Engineer: The target is a nuclease from Alphaproteobacteria, possibly just one domain of it: MIALTLIVCLNAAPANCQSENVAFDGSIMQCAMFGQAAAIQHLQGRPKWHLKRYRCDTRRLTDA

The starting binder is an antibody Fv: VH: EVQLQQSGPELVKPGASVKMSCKASGYTFTDYSIHWVKQKPGQGLEWIGYIDPYNDDIKYNEKFKGKATLTSDKSSSTAYMELSSLASEDSAVYYCARLLYGENDHYWGQGTLVTVSA VL: NIMMTQSPSSLAVSAGEKVTMSCKSSQSVFFKMLKKNVLAWYQQKPGQSPKLLIYWASIRDSGVPDRFTGSGSGTDFTLTISSVQAEDLAVYYCHQVLNELTFGGGTKLEIK

Predicted complex (target, then binder):
Amino acid sequence: MIALTLIVCLNAAPANCQSENVAFDGSIMQCAMFGQAAAIQHLQGRPKWHLKRYRCDTRRLTDA
Amino acid sequence: EVQLQQSGPELVKPGASVKMSCKASGYTFTDYSIHWVKQKPGQGLEWIGYIDPYNDDIKYNEKFKGKATLTSDKSSSTAYMELSSLASEDSAVYYCARLLYGENDHYWGQGTLVTVSA
Amino acid sequence: NIMMTQSPSSLAVSAGEKVTMSCKSSQSVFFKMLKKNVLAWYQQKPGQSPKLLIYWASIRDSGVPDRFTGSGSGTDFTLTISSVQAEDLAVYYCHQVLNELTFGGGTKLEIK
């Protein structure tokens, strides 16, 4: 599992952002290529937020 | 605008090494991985590997292990690839690319032509 | 590795004609986490870098004309150009990213 770290921000207040971790079930290369698509899928149902950035990290995936 | 500017063409002799560059601009360099792709004249595309400049995490296609060495320099926003022990089969155009699948978020450099000539 | 086979290797058609080209993979390119076939089509015009046309097998990249249609699933995929334009002169590559990046050998399209 790869730790997919998202920075997500409010559409109405784009300076208001938070960091969210999502488990990515795939390789680090798949995360590099498809991490944005996984992030968009994670944000379904949250129309007030948009993805600013994502990062794939093999060193940081620990159970919450 | 996002750009990947590659170094100029190289004419080299068999057995030599070459190091080419890929300078990124228009985005935060450490936010995205850089992939390298080989294309022999009149032939298809072959993935070499990628580097993540945030932490220098690297993955190679096994075919290119020992042939290609990927590095990056955060201070200059530049990725590098070195090819060693050059032979005629290494003559190709080499691309760097920022590859994401989704909304129009992929960019290719213009390519670096390497010609290995005795 | 997943091998990608494209056919035909080349073809020539008149402007306005419909073109269909095939891409077959040696094993499924379905990515379970995203429930999508991780297959893309690139266009490479002479002297240019590759340009993404289609991703997820069937989704056109932004700015790609709707005459380009990707279809298929599993191991069998097609790219269709409904009414070929002179500017479509290129080599077309399919590629998959499920397990490393592998590319097909290309289909060269010429306009008579």

Where does it sit?

Analyst: Over a helix and its neighboring strands. I'll mark binder residues HC for heavy chain or LC for light chain, numbered sequentially along each; unmarked residues are the target's. On the helix, M29 meets HC W47, HC Y50 and LC L101, while M33 and F34 meet CDR-H3 and the light-chain loops. On a strand, R55 forms salt bridges with HC D31 and HC D52. Every structure is computed, and every outcome comes from comparing predicted interfaces, with nothing measured.

Engineer: Evaluate the effect of LC F31I/L34N on affinity.

Analyst: Predicted affinity decreases. In CDR-L1, LC F31 lies against F24, Q30 and F34, and LC L34 covers F34, A37 and A38. The mutant has no reliable pose. Losing a ring and adding a polar amide plausibly weakens this largely hydrophobic patch, though I can't separate the two edits.

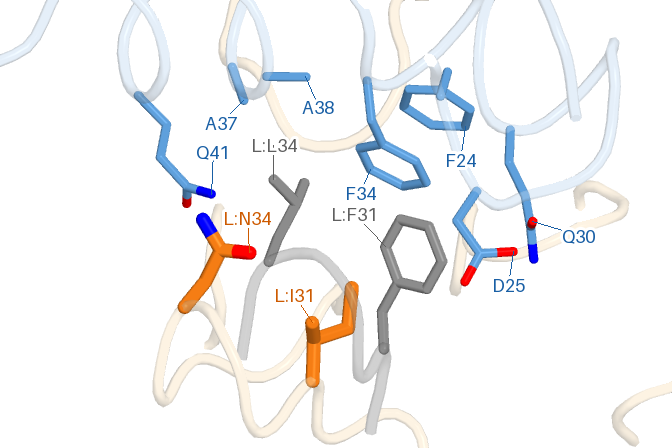
LC F31I/L34N is laid onto the starting pose near target F24, Q30, F34, A37 and A38, with old side chains gray, new ones orange and target residues blue. Throughout, dashed lines are the polar contacts of just the one model drawn; a bond that most other predictions lack is treated as absent in the text.

Engineer: Does LC M33K/E100W compromise recognition of the target?

Analyst: Yes, recognition is predicted to suffer. LC M33 rests on F24 and D25, while LC E100, in CDR-L3, only grazes M29. The mutant can't be placed with confidence. Lysine may cover F24 less well than methionine despite the nearby acid, or tryptophan may be too bulky.

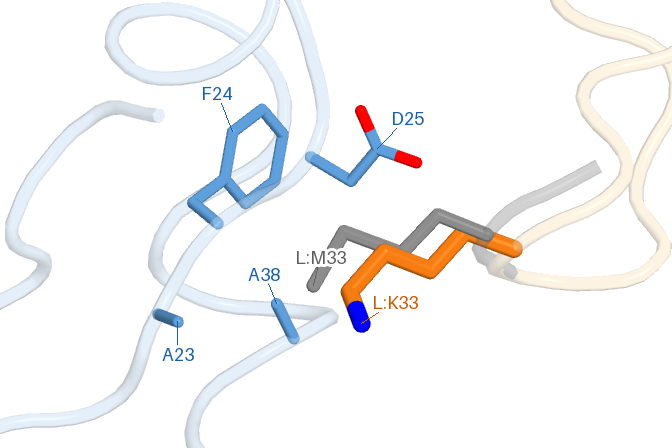
LC M33K is shown with target A23, F24, D25 and A38.

Engineer: Should I expect LC E100I to boost binding?

Analyst: No, expect no change, so the start remains the running best. Isoleucine might seem a better neighbor for M29 than glutamate, but the original contact is marginal and the mutant's pose is uncertain, so no new packing can be claimed.

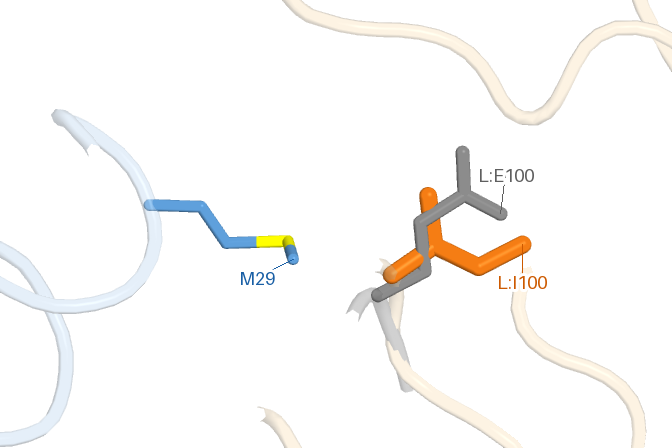
LC E100I is shown with target M29.

Engineer: I only have budget for mutants that improve binding. Does LC L34Y/L101Y qualify?

Analyst: It doesn't; predicted binding goes down. Both leucines touch the helix, LC L34 at F34, A37 and A38, and LC L101 at M29. No dependable pose emerges with the tyrosines. One or both sites may lack room for a rigid ring with a polar tip.

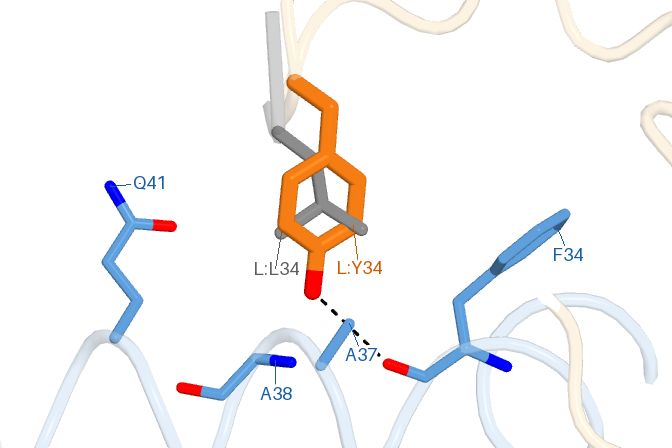
LC L34Y is shown with target F34, A37, A38 and Q41.

Engineer: Does HC Y101R/LC M33E undermine what the running best already does well?

Analyst: Yes, it is predicted to. HC Y101, in CDR-H3, packs against target M33 and F34 and forms a backbone-to-backbone hydrogen bond with that methionine. Arginine would bring charge to this oily surface, and LC E33 would put an acid near D25. Either could hurt, but the mutant's placement is unresolved.

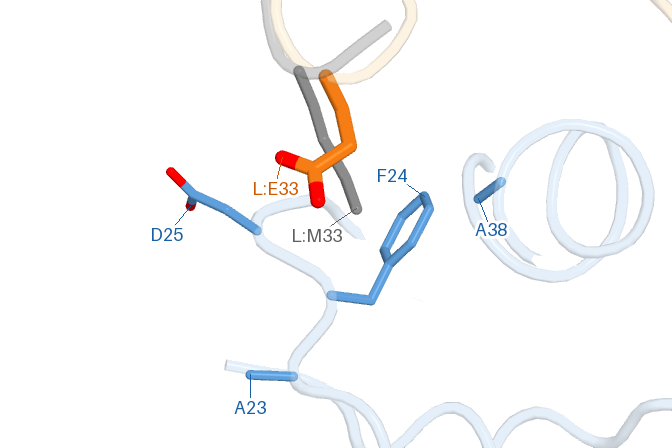
LC M33E is shown with target A23, F24, D25 and A38.

Engineer: Assume HC S33D/H35R were introduced. Is binding predicted to drop?

Analyst: Yes, it's predicted to drop. In CDR-H1, HC S33 just brushes A32, and HC H35 brushes target M29 and M33. There is no trustworthy mutant pose, but I infer that these nonpolar neighbors offer nothing to compensate for burying new charges.

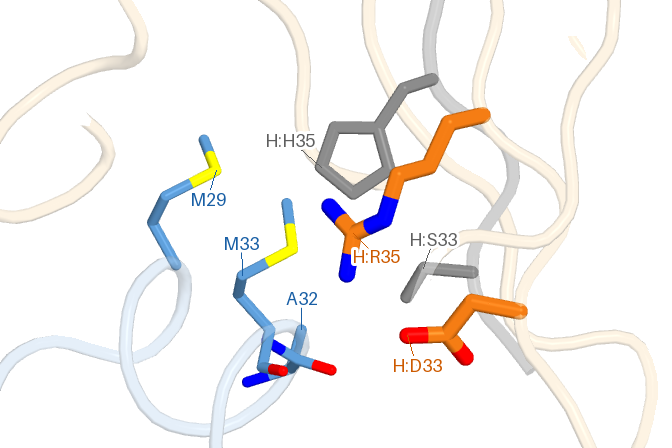
HC S33D/H35R is shown with target M29, A32 and M33.

Engineer: Evaluate the effect of HC D52K/Y54F on affinity.

Analyst: There is no discernible effect on predicted affinity, and the start stays the running best. In CDR-H2, HC K52 gives up the R55 salt bridge and only skims C56. HC F54 lies against R55 as tyrosine does, and the backbone hydrogen bond between HC T30 and R55 disappears. That suggests these polar links contribute little overall.

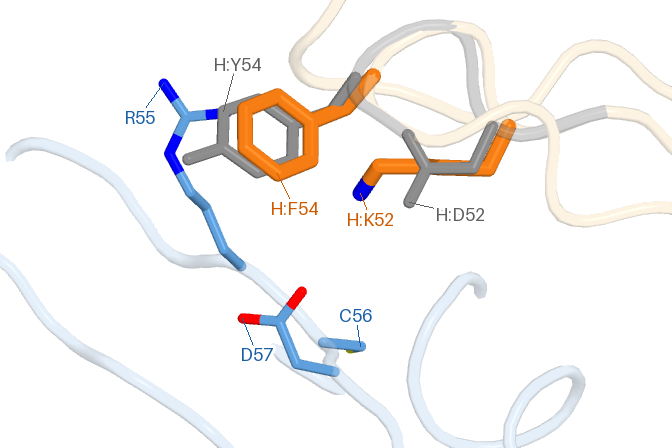
HC D52K/Y54F is shown with target R55, C56 and D57.

Engineer: Does HC N55I compromise recognition?

Analyst: No, predicted recognition improves, and this becomes the running best. The CDR-H2 asparagine has no stable partner, whereas isoleucine reaches I28 on the helix. Pairing two branched hydrocarbon side chains probably helps by shielding both from water. LC L101 also gains contact with target M33, while the HC T30 bond to R55 is lost.

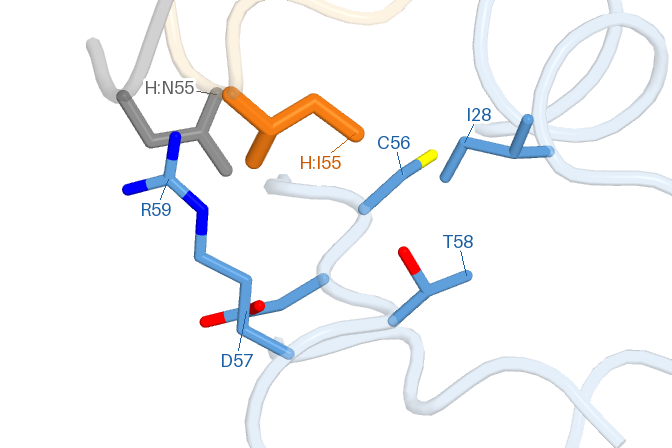
HC N55I is shown with target I28, C56, D57, T58 and R59.

Engineer: Should I expect HC Y101W/LC V97A to boost binding?

Analyst: Yes, a boost is predicted, and both edits carry forward. HC W101 keeps the backbone bond and covers target M33 and F34, where the tyrosine by now packs only against F34. In CDR-L3, LC A97 keeps target M33 but gives up F34. LC L34 also loses F34, and the HC T30 bond returns. The smaller alanine may make room for the larger ring, but neither edit can be credited alone.

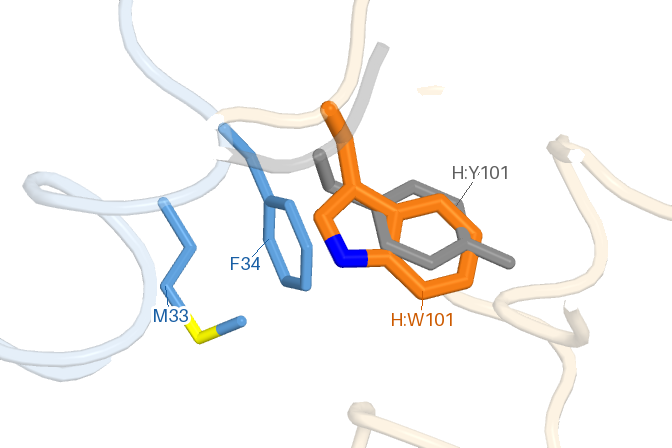
HC Y101W is shown with target M33 and F34.

Engineer: My budget covers only improvements. Does LC M33Y qualify?

Analyst: It doesn't; predicted binding is flat. Tyrosine preserves the packing against F24 and D25 and hydrogen-bonds to the backbone of A23, and LC L34 regains F34. However, the backbone bond that LC M33 now makes with Q41 is lost. The gains and loss may cancel, and methionine stays.

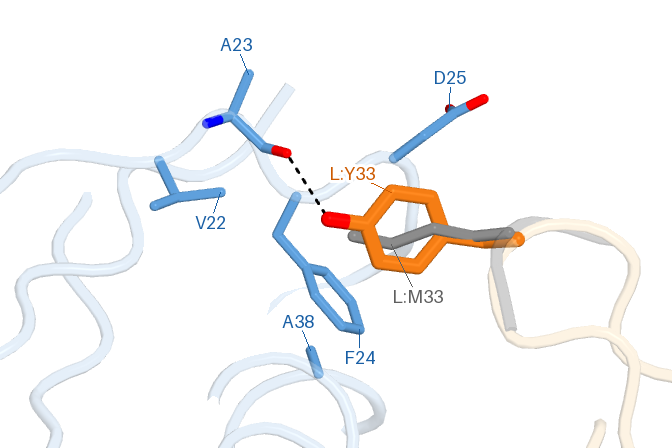
LC M33Y is shown with target V22, A23, F24, D25 and A38.

Engineer: Does HC D105Y/LC L34D undermine what the running best does well?

Analyst: Yes, the predicted loss is large. HC D105, in CDR-H3, hydrogen-bonds to Q36, and LC L34 sits on A37 and A38. The mutant has no credible pose. Tyrosine may break the Q36 bond, while aspartate would press a charge against two methyl groups. Every mutant replacing LC L34 so far fares worse, though always with a second edit.

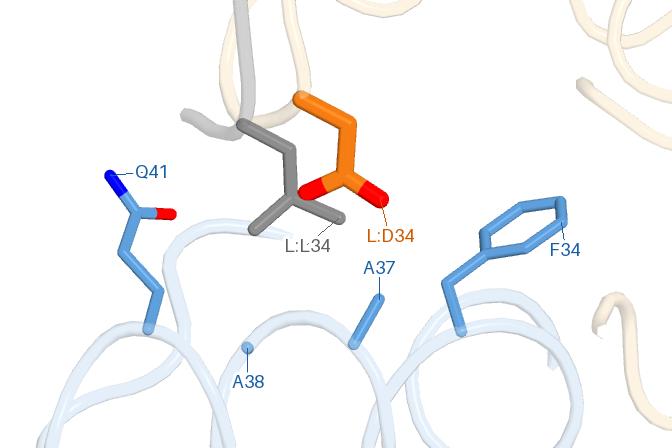
LC L34D is shown with target F34, A37, A38 and Q41.

Engineer: Assume HC G102A were introduced. Is binding predicted to drop?

Analyst: No, it's predicted to stay level, and glycine is kept. This CDR-H3 glycine has no lasting contact, whereas alanine's methyl meets Q36. Meanwhile HC D105 loses its bond to Q36 and HC T30 its bond to R55, possibly offsetting the new packing.

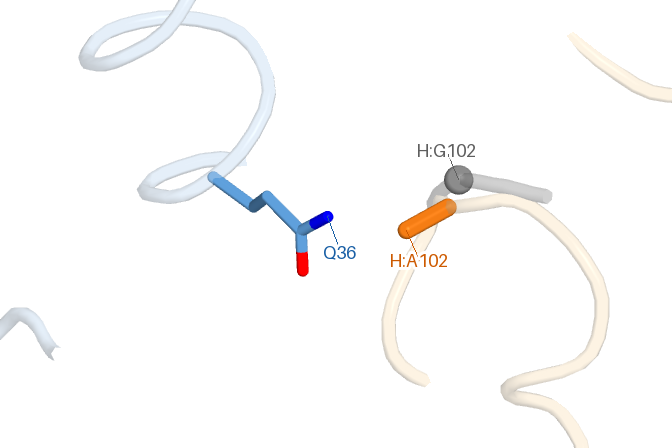
HC G102A is shown with target Q36.

Engineer: Evaluate the effect of HC E103P/LC M33Y on affinity.

Analyst: Computed affinity is about the same, so neither is adopted. HC position 103, in CDR-H3, makes no consistent contact as glutamate or proline. LC Y33 again keeps F24 and D25 and trades the Q41 bond for one to A23. LC L34 picks up F34 and a backbone bond to Q41, while HC T30 loses R55. The contacts appear to shift without net benefit.

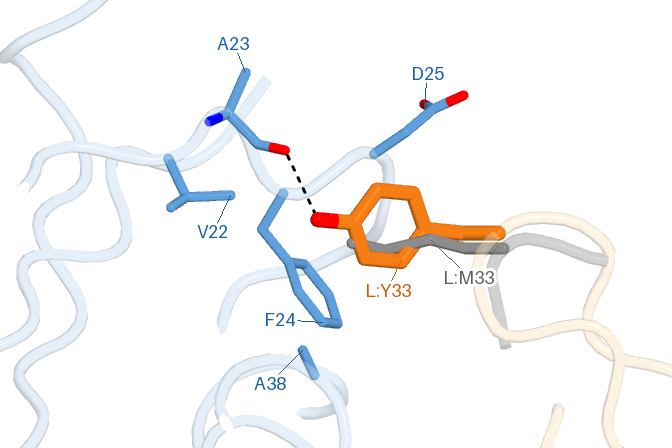
LC M33Y is shown beside target V22, A23, F24, D25 and A38.

Engineer: Does HC D52L/L100V compromise recognition?

Analyst: No, modelled recognition improves, making this the running best. By this stage HC D52 has no salt bridge and merely grazes A32; leucine instead joins HC I55 against I28. In CDR-H3, the shorter HC V100 keeps Q36 but releases target M33 and Y54. HC Y32 now meets target Y54 and HC H35 meets M29, while the HC T30 bond goes. More hydrophobic cover on I28 is a plausible cause, but so is repacking around the valine.

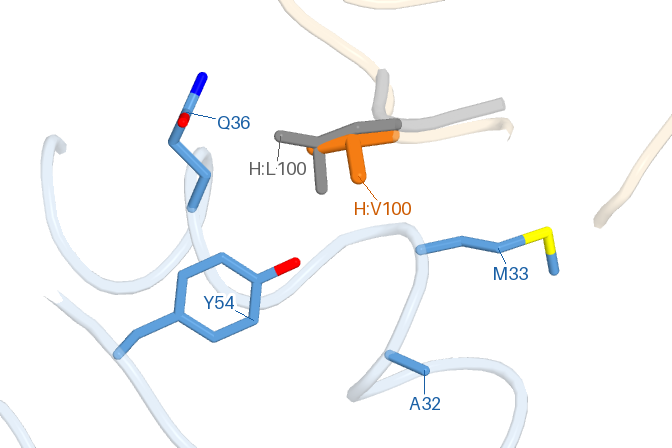
HC L100V is shown with target A32, M33, Q36 and Y54.

Engineer: Should I expect HC I55N/W101N to boost binding?

Analyst: No, expect a steep decline. HC N55 loses I28 and scarcely reaches C56, undoing an earlier gain. HC N101 retains the backbone bond to target M33 and the F34 contact, so its contacts explain little, although a small amide probably buries less nonpolar surface than tryptophan. HC H35 loses M29, and LC W56 shifts from F34 to A37. New contacts from HC D31 to R53 and LC L34 to F34 apparently don't compensate.

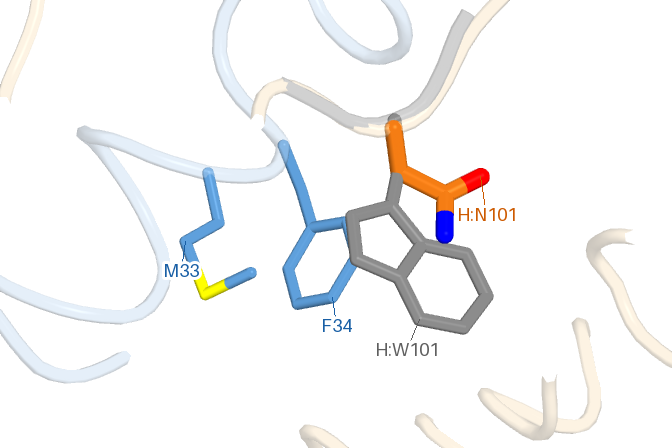
HC W101N is shown with target M33 and F34.

Engineer: I can only pay for better binding. Does HC D31Q qualify?

Analyst: It doesn't; computed binding is flat, so aspartate stays. This CDR-H1 residue now only brushes R53. The longer, neutral glutamine lies against R53 and hydrogen-bonds to the backbone of target Y54. The contacts don't explain why that brings no gain.

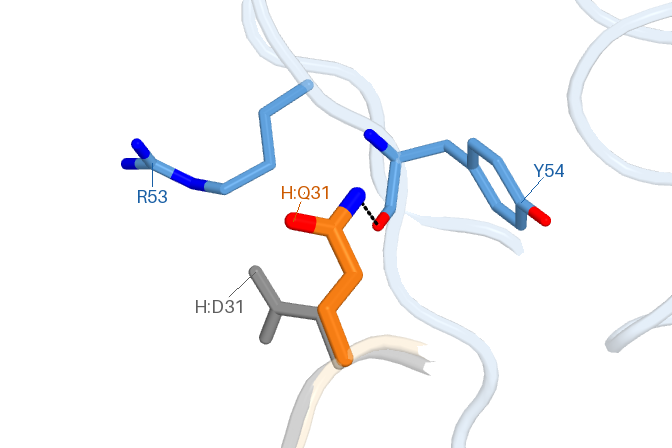
HC D31Q is shown with target R53 and Y54.

Engineer: Does HC W101F undermine what the running best does well?

Analyst: No, it's predicted to keep pace, and tryptophan stays. Phenylalanine retains the backbone bond and the F34 contact, and adds packing against target M33, which tryptophan lacks at this stage. LC A97 gains F34, while HC H35 loses M29. A smaller aromatic ring seems to serve about as well.

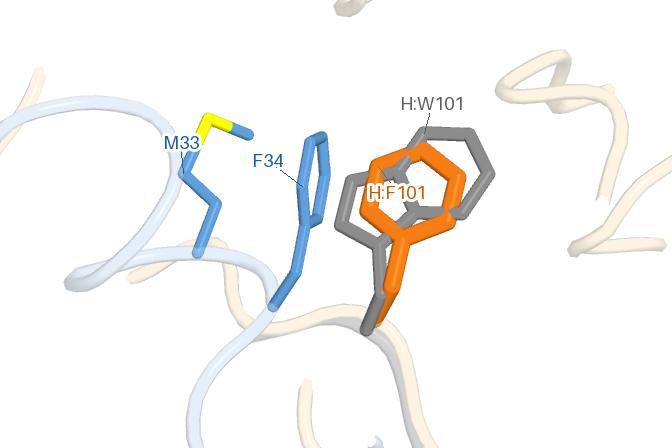
HC W101F is shown with target M33 and F34.

Engineer: Which design is best overall?

Analyst: The one carrying HC D52L/N55I/L100V/Y101W and LC V97A. It is predicted to bind far better than the start, with a confidently modelled interface: VH: EVQLQQSGPELVKPGASVKMSCKASGYTFTDYSIHWVKQKPGQGLEWIGYILPYIDDIKYNEKFKGKATLTSDKSSSTAYMELSSLASEDSAVYYCARLVWGENDHYWGQGTLVTVSA VL: NIMMTQSPSSLAVSAGEKVTMSCKSSQSVFFKMLKKNVLAWYQQKPGQSPKLLIYWASIRDSGVPDRFTGSGSGTDFTLTISSVQAEDLAVYYCHQALNELTFGGGTKLEIK

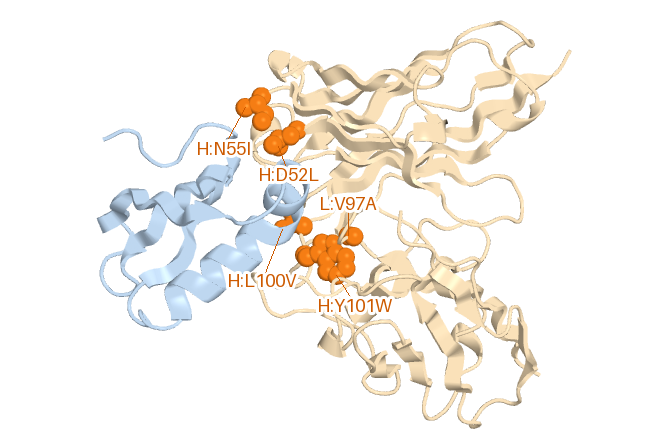
The final complex is shown with the target pale blue, the binder pale orange and the side chains that differ from the start as orange spheres.

Engineer: What does this target want from a binder?

Analyst: The predictions favor hydrophobic cover along the helix at I28, M29, M33 and F34. Against I28, they favor branched nonpolar side chains: isoleucine at HC 55, the one gain isolated by a single edit, and probably leucine at HC 52. At HC 101, they favor tryptophan or phenylalanine against F34, with the backbone bonded to target M33. The smaller HC V100 and LC A97 accompany gains, though only within pairs.

Around these, the favored design keeps HC H35, HC W47 and HC Y50 on M29, LC F31, LC V38 and LC W56 on F34, and LC L101 on target M33. LC L34 supplies a nonpolar side chain for A37 and A38, while HC D105 hydrogen-bonds to Q36 and LC L98 makes a backbone bond with Q30.

On the evidence of paired edits, the predictions disfavor new charges or small polar groups facing the helix's nonpolar side chains, and tyrosines replacing the leucines at LC 34 and LC 101. Extra hydrogen bonds to the target backbone at A23 or Y54 bring no predicted gain, and the salt bridges to R55 appear dispensable.